Researcher: The target is a DUF3263 domain-containing protein from Gordonia: MARSATVGHADELIRFARAWAPFGGPGDEVFVTFGVGQAEFYQRVMSALATNSGGLPVCEAADLQRHCRRQLALLRAGARPSR

The starting nanobody, numbered sequentially along its chain, is: QVQLQESGGGLVQAGGSLRLSCAASGGTSSLKAMAWFRQAPGKAREFAAGIDLKEGVTDYEDSVKGRFTISRDNAKNTMYLQMNSLKPEDTAVYYCAAATSSFVSSRNDLSAWDYWGKGTQVTVSS

Modeller: All structures and outcomes here are computed, and none is measured.

Researcher: What do I51V, V57S and F103L do? In the binder, Ile51 grazes target Phe23, Val57 rests on target Ala19 and Trp20, and Phe103 lies against target Ala21, Asp63, Leu64 and His67.

Modeller: This candidate is predicted to be very harmful, and has no reliable docking position. Shrinking three hydrophobic side chains may leave too little packing, though any one could be responsible.

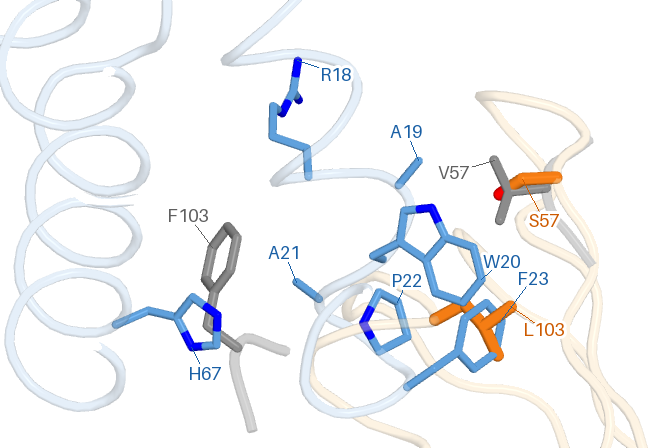
F103L and V57S overlaid on the earlier pose near target Trp20, Phe23 and His67, with old side chains gray, new ones orange and target residues blue. Here and below, any dashes link polar atoms that lie close in one sampled model; the discussion ignores those that don't recur across predictions.

Researcher: What about V57Q, D59E and F103I? Besides those contacts, binder Asp59 packs against target Trp20 and Phe23.

Modeller: These changes are also predicted to be very harmful, leaving the placement uncertain. Polar glutamine may suit the Ala19 and Trp20 surface of the target poorly.

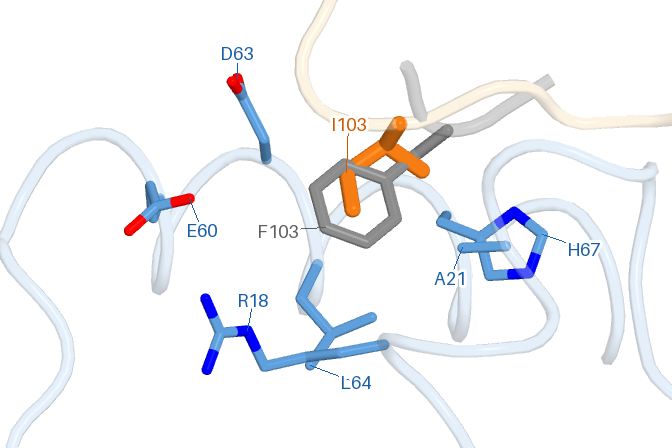
F103I beside target Ala21, Asp63, Leu64 and His67.

Researcher: And E55L, S102D and S106N? Binder Glu55 forms a salt bridge with target Arg15 and touches Ala19. Ser102 brushes target Ala21 and Pro22, and Ser106 target Gly24.

Modeller: The prediction is very harmful, with no dependable complex. Leucine cannot form the salt bridge, and aspartate may bring negative charge near target Asp63.

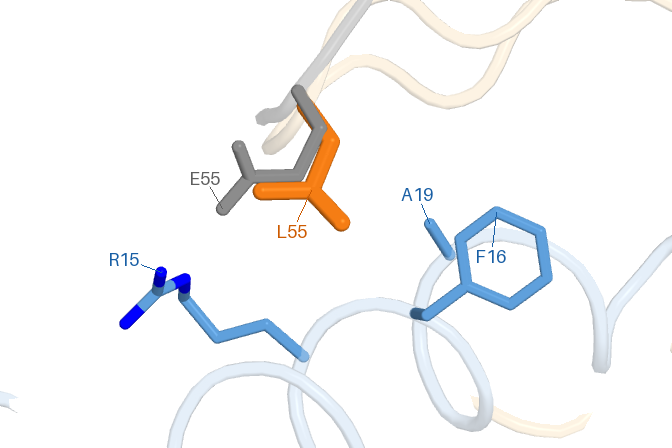
E55L overlaid on the earlier pose near target Arg15 and Ala19.

Researcher: What does S102Y do alone, replacing that lightly touching serine?

Modeller: It is predicted to be very helpful, and this candidate becomes the parent sequence. Tyr102 packs against target Arg18, Ala21, Pro22, Asp63 and Leu64, with backbone hydrogen bonds to Asp63 and His67. Binder Ser101 also gains a hydrogen bond to target Asp63. The large ring probably fills space that serine leaves open.

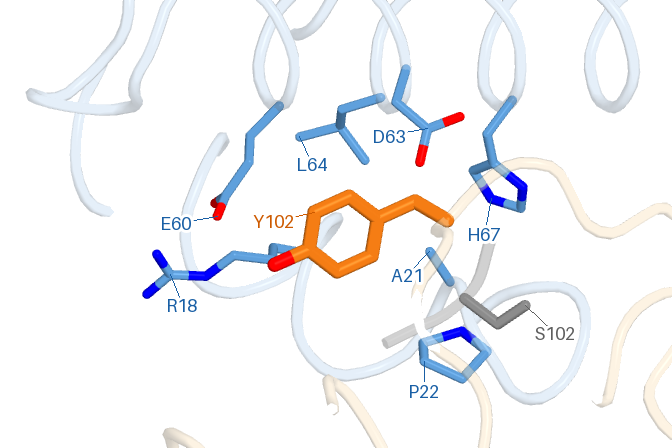
S102Y among target Arg18, Ala21, Pro22, Asp63, Leu64 and His67.

Researcher: How do K54R, Y102L and S105M fare? Binder Lys54 skims target Arg18, Tyr102 has those broad contacts, and Ser105 makes a backbone hydrogen bond to target Gln71.

Modeller: Together they are predicted to be harmful. Arg54 pairs with target Glu60 but sits against the like-charged Arg18, and Met105 covers target Arg70, Gln71 and Leu74. Leu102 keeps only target Pro22, a loss that may outweigh the gains.

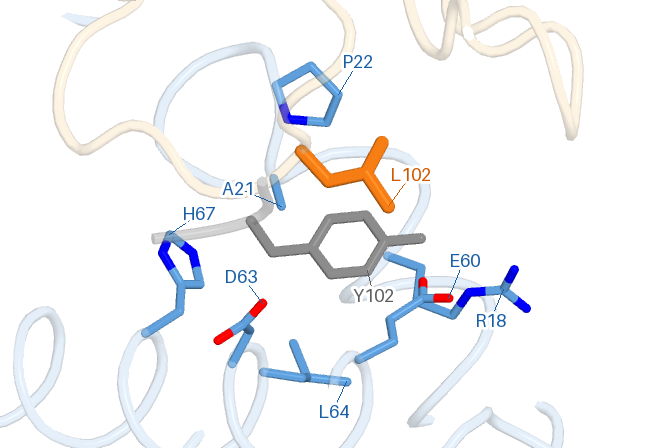
Y102L near target Arg18, Pro22, Asp63 and His67.

Researcher: What of T58S, Y102K and V104P? Alongside the binder's Tyr102 contacts, Thr58 grazes target Trp20, while Val104 touches target Pro22 and makes backbone hydrogen bonds to His67 and Gln71.

Modeller: This set is predicted to be very harmful, and no convincing arrangement emerges. Proline lacks a backbone hydrogen to donate and lysine lacks the ring, so either could matter.

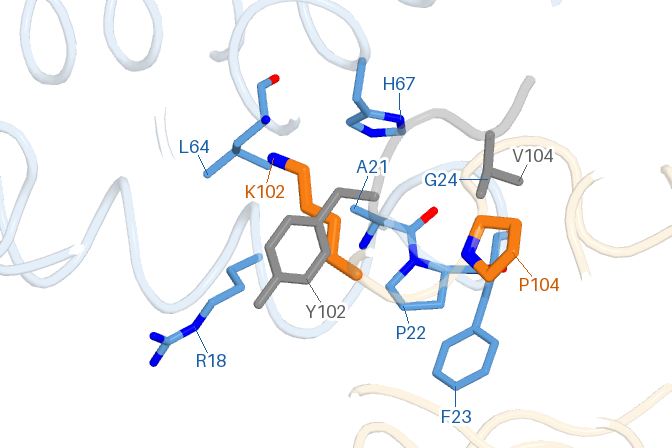
Y102K and V104P overlaid on the earlier pose near target Ala21, Pro22 and His67.

Researcher: And A33V, E55I and Y102H? Binder Ala33 sits on target Pro22 and Phe23, Glu55 now touches target Arg15 and Ala19 and pairs with Arg18, and Tyr102 is as before.

Modeller: Very harmful is again the prediction, without a trustworthy pose. Isoleucine removes the charge pairing, valine may crowd the target loop, and histidine offers a smaller ring.

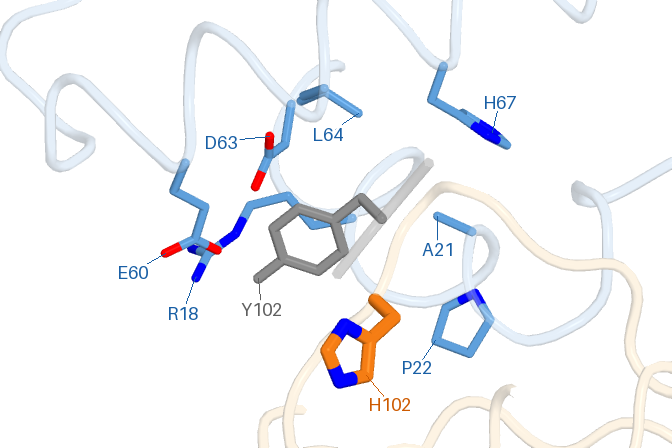
Y102H beside target Arg18, Pro22, Asp63 and Leu64.

Researcher: What happens with D52H, S101G and F103K? Binder Asp52 contacts target Ala19 and Phe23, Ser101 bonds to target Asp63, and Phe103 currently lies on target Arg66 and Arg70.

Modeller: The combination is predicted to be harmful. His52 bonds to the backbone of target Arg18 and packs against Ala19 and Pro22. However, Gly101 loses its hydrogen bond, and Lys103 hardly reaches target Arg70, perhaps repelled by its positive charge.

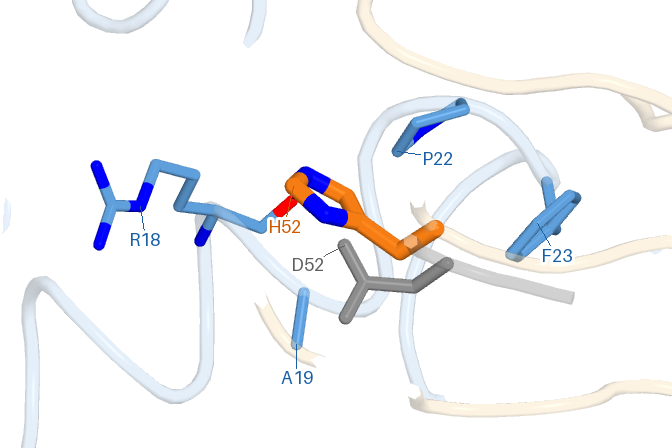
D52H near target Arg18, Ala19, Pro22 and Phe23.

Researcher: How about K54N, V57T and S106L? Binder Lys54 and Ser106 only skim target Arg18 and Gly24 respectively, while Val57 covers target Ala19 and Trp20.

Modeller: They are predicted to be very harmful, with docking unresolved. Threonine resembles valine in shape but adds a hydroxyl, again suggesting that polarity fits poorly there, though that change is not isolated.

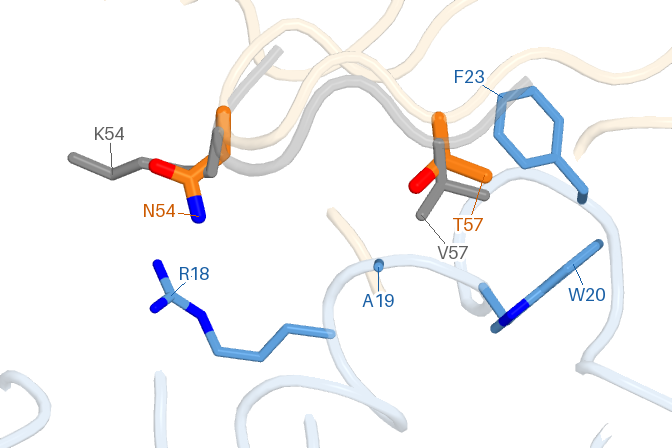
V57T and K54N beside target Arg18, Ala19 and Trp20.

Researcher: What about S101D alone, replacing the serine that hydrogen-bonds to target Asp63?

Modeller: That change is predicted to be very harmful. Asp101 puts a negative charge beside target Asp63, and repulsion is the likely cause. Binder Tyr102 also loses its backbone bond to that residue, and binder Lys32 its salt bridge with target Glu60.

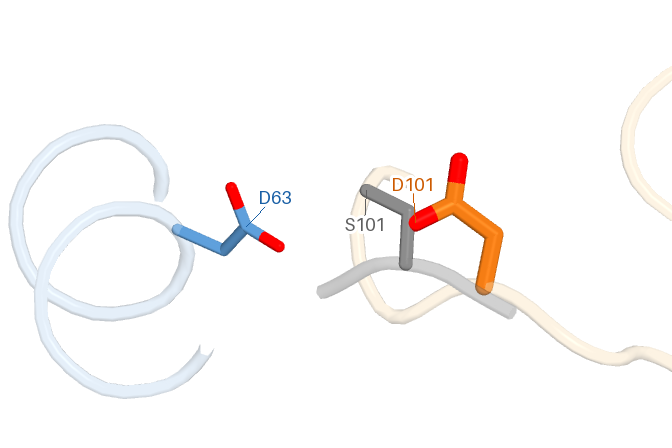
S101D beside target Asp63.

Researcher: And A99K, Y102S and S105D? Binder Ala99 has no lasting target contact, Tyr102 packs broadly around target Pro22 and Asp63, and Ser105 has its backbone bond to target Gln71.

Modeller: This candidate is predicted to be helpful, and becomes the parent sequence. Lys99 hydrogen-bonds to the backbone of target Pro22. Asp105 keeps the Gln71 bond, packs against target Arg70 and Leu74, and forms a salt bridge with Arg70. Ser102 makes little contact, but binder Phe103 returns to target Ala21, Asp63 and Leu64. These gains together seem to outweigh losing the tyrosine.

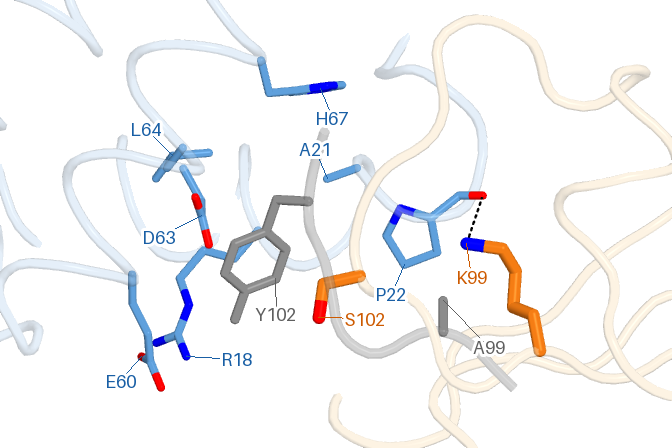
Y102S and A99K near target Ala21, Pro22, Asp63 and Leu64.

Researcher: What does D105Y do to that aspartate's hold on target Arg70, Gln71 and Leu74?

Modeller: Alone, it is predicted to be harmful. Tyr105 only brushes those residues, losing the salt bridge and backbone bond. A compact, negative side chain apparently suits this spot better than a bulky ring.

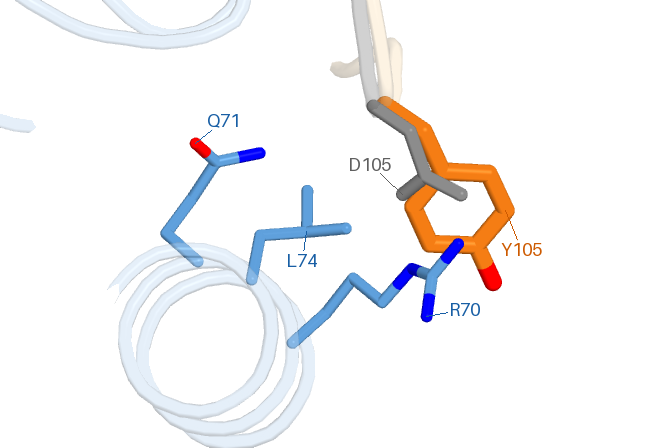
D105Y beside target Arg70, Gln71 and Leu74.

Researcher: What of S101G, S102G and V104Y? Both binder serines lightly touch target Pro22, Ser102 also grazing Ala21. Val104 now packs against target Phe23 and bonds backbone to backbone with Ala21.

Modeller: The trio is predicted to be very harmful. The glycines make no stable contact, Tyr104 loses valine's packing and bond, and binder Asp105 loses its bond to target Gln71. Added flexibility and bulk may together unsettle the binder's CDR3 loop.

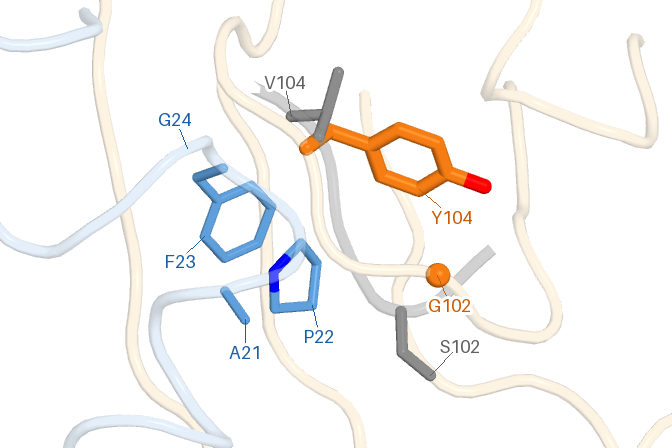
V104Y and S102G near target Ala21, Pro22, Phe23 and Gly24.

Researcher: And D59M, F103R and W113L? Binder Asp59 rests on target Trp20 and Phe23, near the like-charged Glu29, and pairs with Arg83. Phe103 covers target Ala21, Asp63, Leu64 and His67, and Trp113 touches target Phe23.

Modeller: These are predicted to be very harmful, yielding no credible placement. Losing a salt bridge and two aromatic rings at once could explain it.

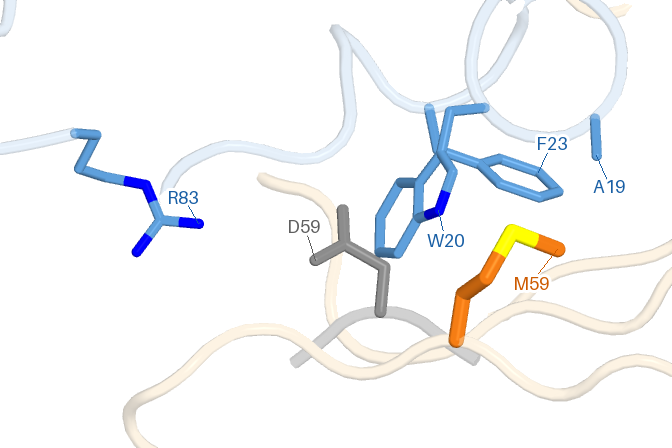
D59M near target Trp20, Phe23 and Arg83.

Researcher: How do I51L, K54R and D59S compare? Binder Ile51 grazes target Phe23, Lys54 sits near the like-charged target Arg18, and Asp59 has the contacts just described.

Modeller: The outcome is predicted to be very harmful. Leu51 still grazes target Phe23, and Arg54 again meets target Glu60 and Arg18. Ser59 keeps its packing but loses the salt bridge to target Arg83, while binder Lys99 loses its bond to target Pro22. Those losses may contribute, but do not clearly explain so large a drop.

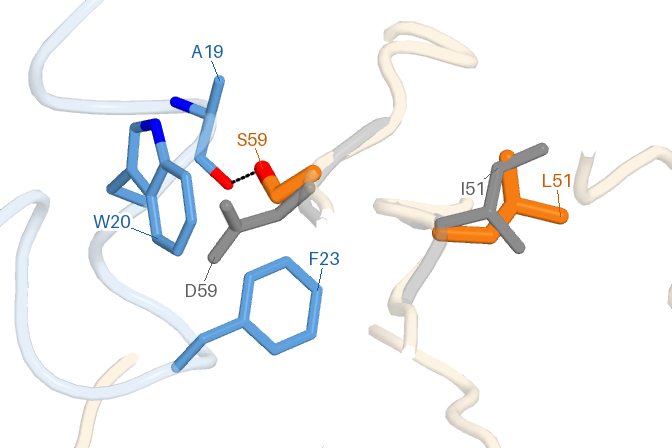
D59S and I51L near target Trp20 and Phe23, with the old binder overlaid on the new pose.

Researcher: What about D52N, V57I and F103M? Binder Asp52 touches target Phe23, Val57 covers target Ala19 and Trp20, and Phe103 lies on target Ala21, Asp63, Leu64 and His67.

Modeller: Together they are predicted to be helpful, and are carried forward. Asn52 keeps its packing and bonds to the backbone of target Ala19, plausibly because an amide can donate a hydrogen. Ile57 extends valine's contacts to target Phe23. Met103 retains phenylalanine's partners, perhaps adapting better than branched leucine or isoleucine. No single change can take the credit.

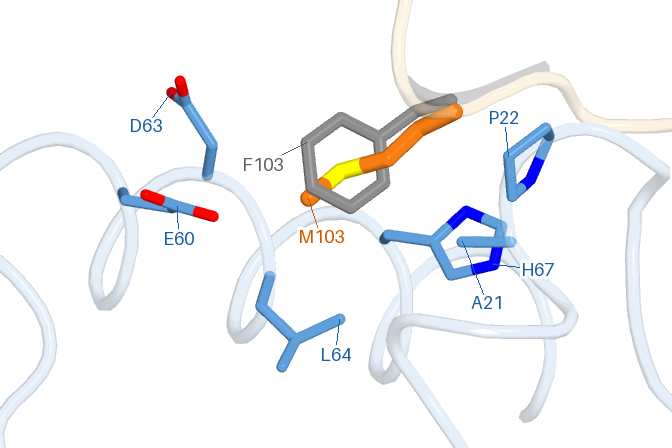
F103M among target Ala21, Asp63, Leu64 and His67.

Researcher: Which design is best overall?

Modeller: That candidate, which carries D52N, V57I, A99K, F103M and S105D. It is predicted to be much better than the start, with a confidently modelled interface: QVQLQESGGGLVQAGGSLRLSCAASGGTSSLKAMAWFRQAPGKAREFAAGINLKEGITDYEDSVKGRFTISRDNAKNTMYLQMNSLKPEDTAVYYCAAKTSSMVDSRNDLSAWDYWGKGTQVTVSS

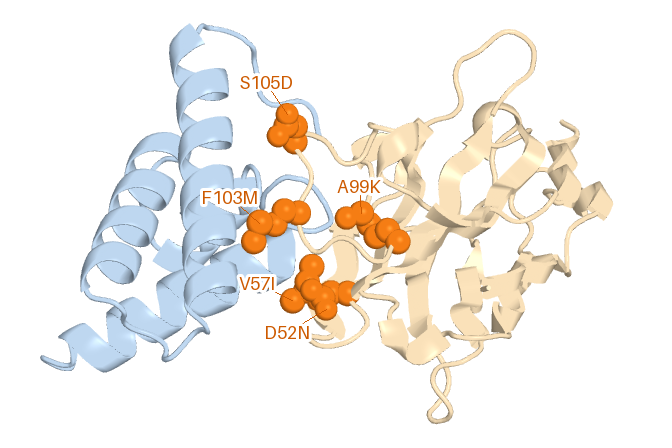
The whole final complex, with the target pale blue, the binder pale orange and side chains that differ from the start as orange spheres.

Researcher: What does this target want from a binder?

Modeller: The predictions favor surrounding target Phe23, using binder Ala33, Phe47, Asn52, Ile57, Asp59, Val104, Arg107 and Trp113. The target's backbone from Ala19 to Phe23 takes hydrogen bonds from the binder's Asn52, Lys99, Val104 and Arg107. Binder position 57 favors a hydrophobic side chain, and 103 methionine or phenylalanine. Aspartates at 59 and 105 complement target Arg83 and Arg70. Tyrosine at 102 helps in the starting background, but the best design does without it.

The clearest things to avoid in the binder are aspartate at 101, beside target Asp63, and tyrosine at 105. Polar residues at 57, positive ones at 103, hydrophobic replacements for Glu55, and proline or tyrosine at 104 also look unfavorable, though each appears only alongside other changes.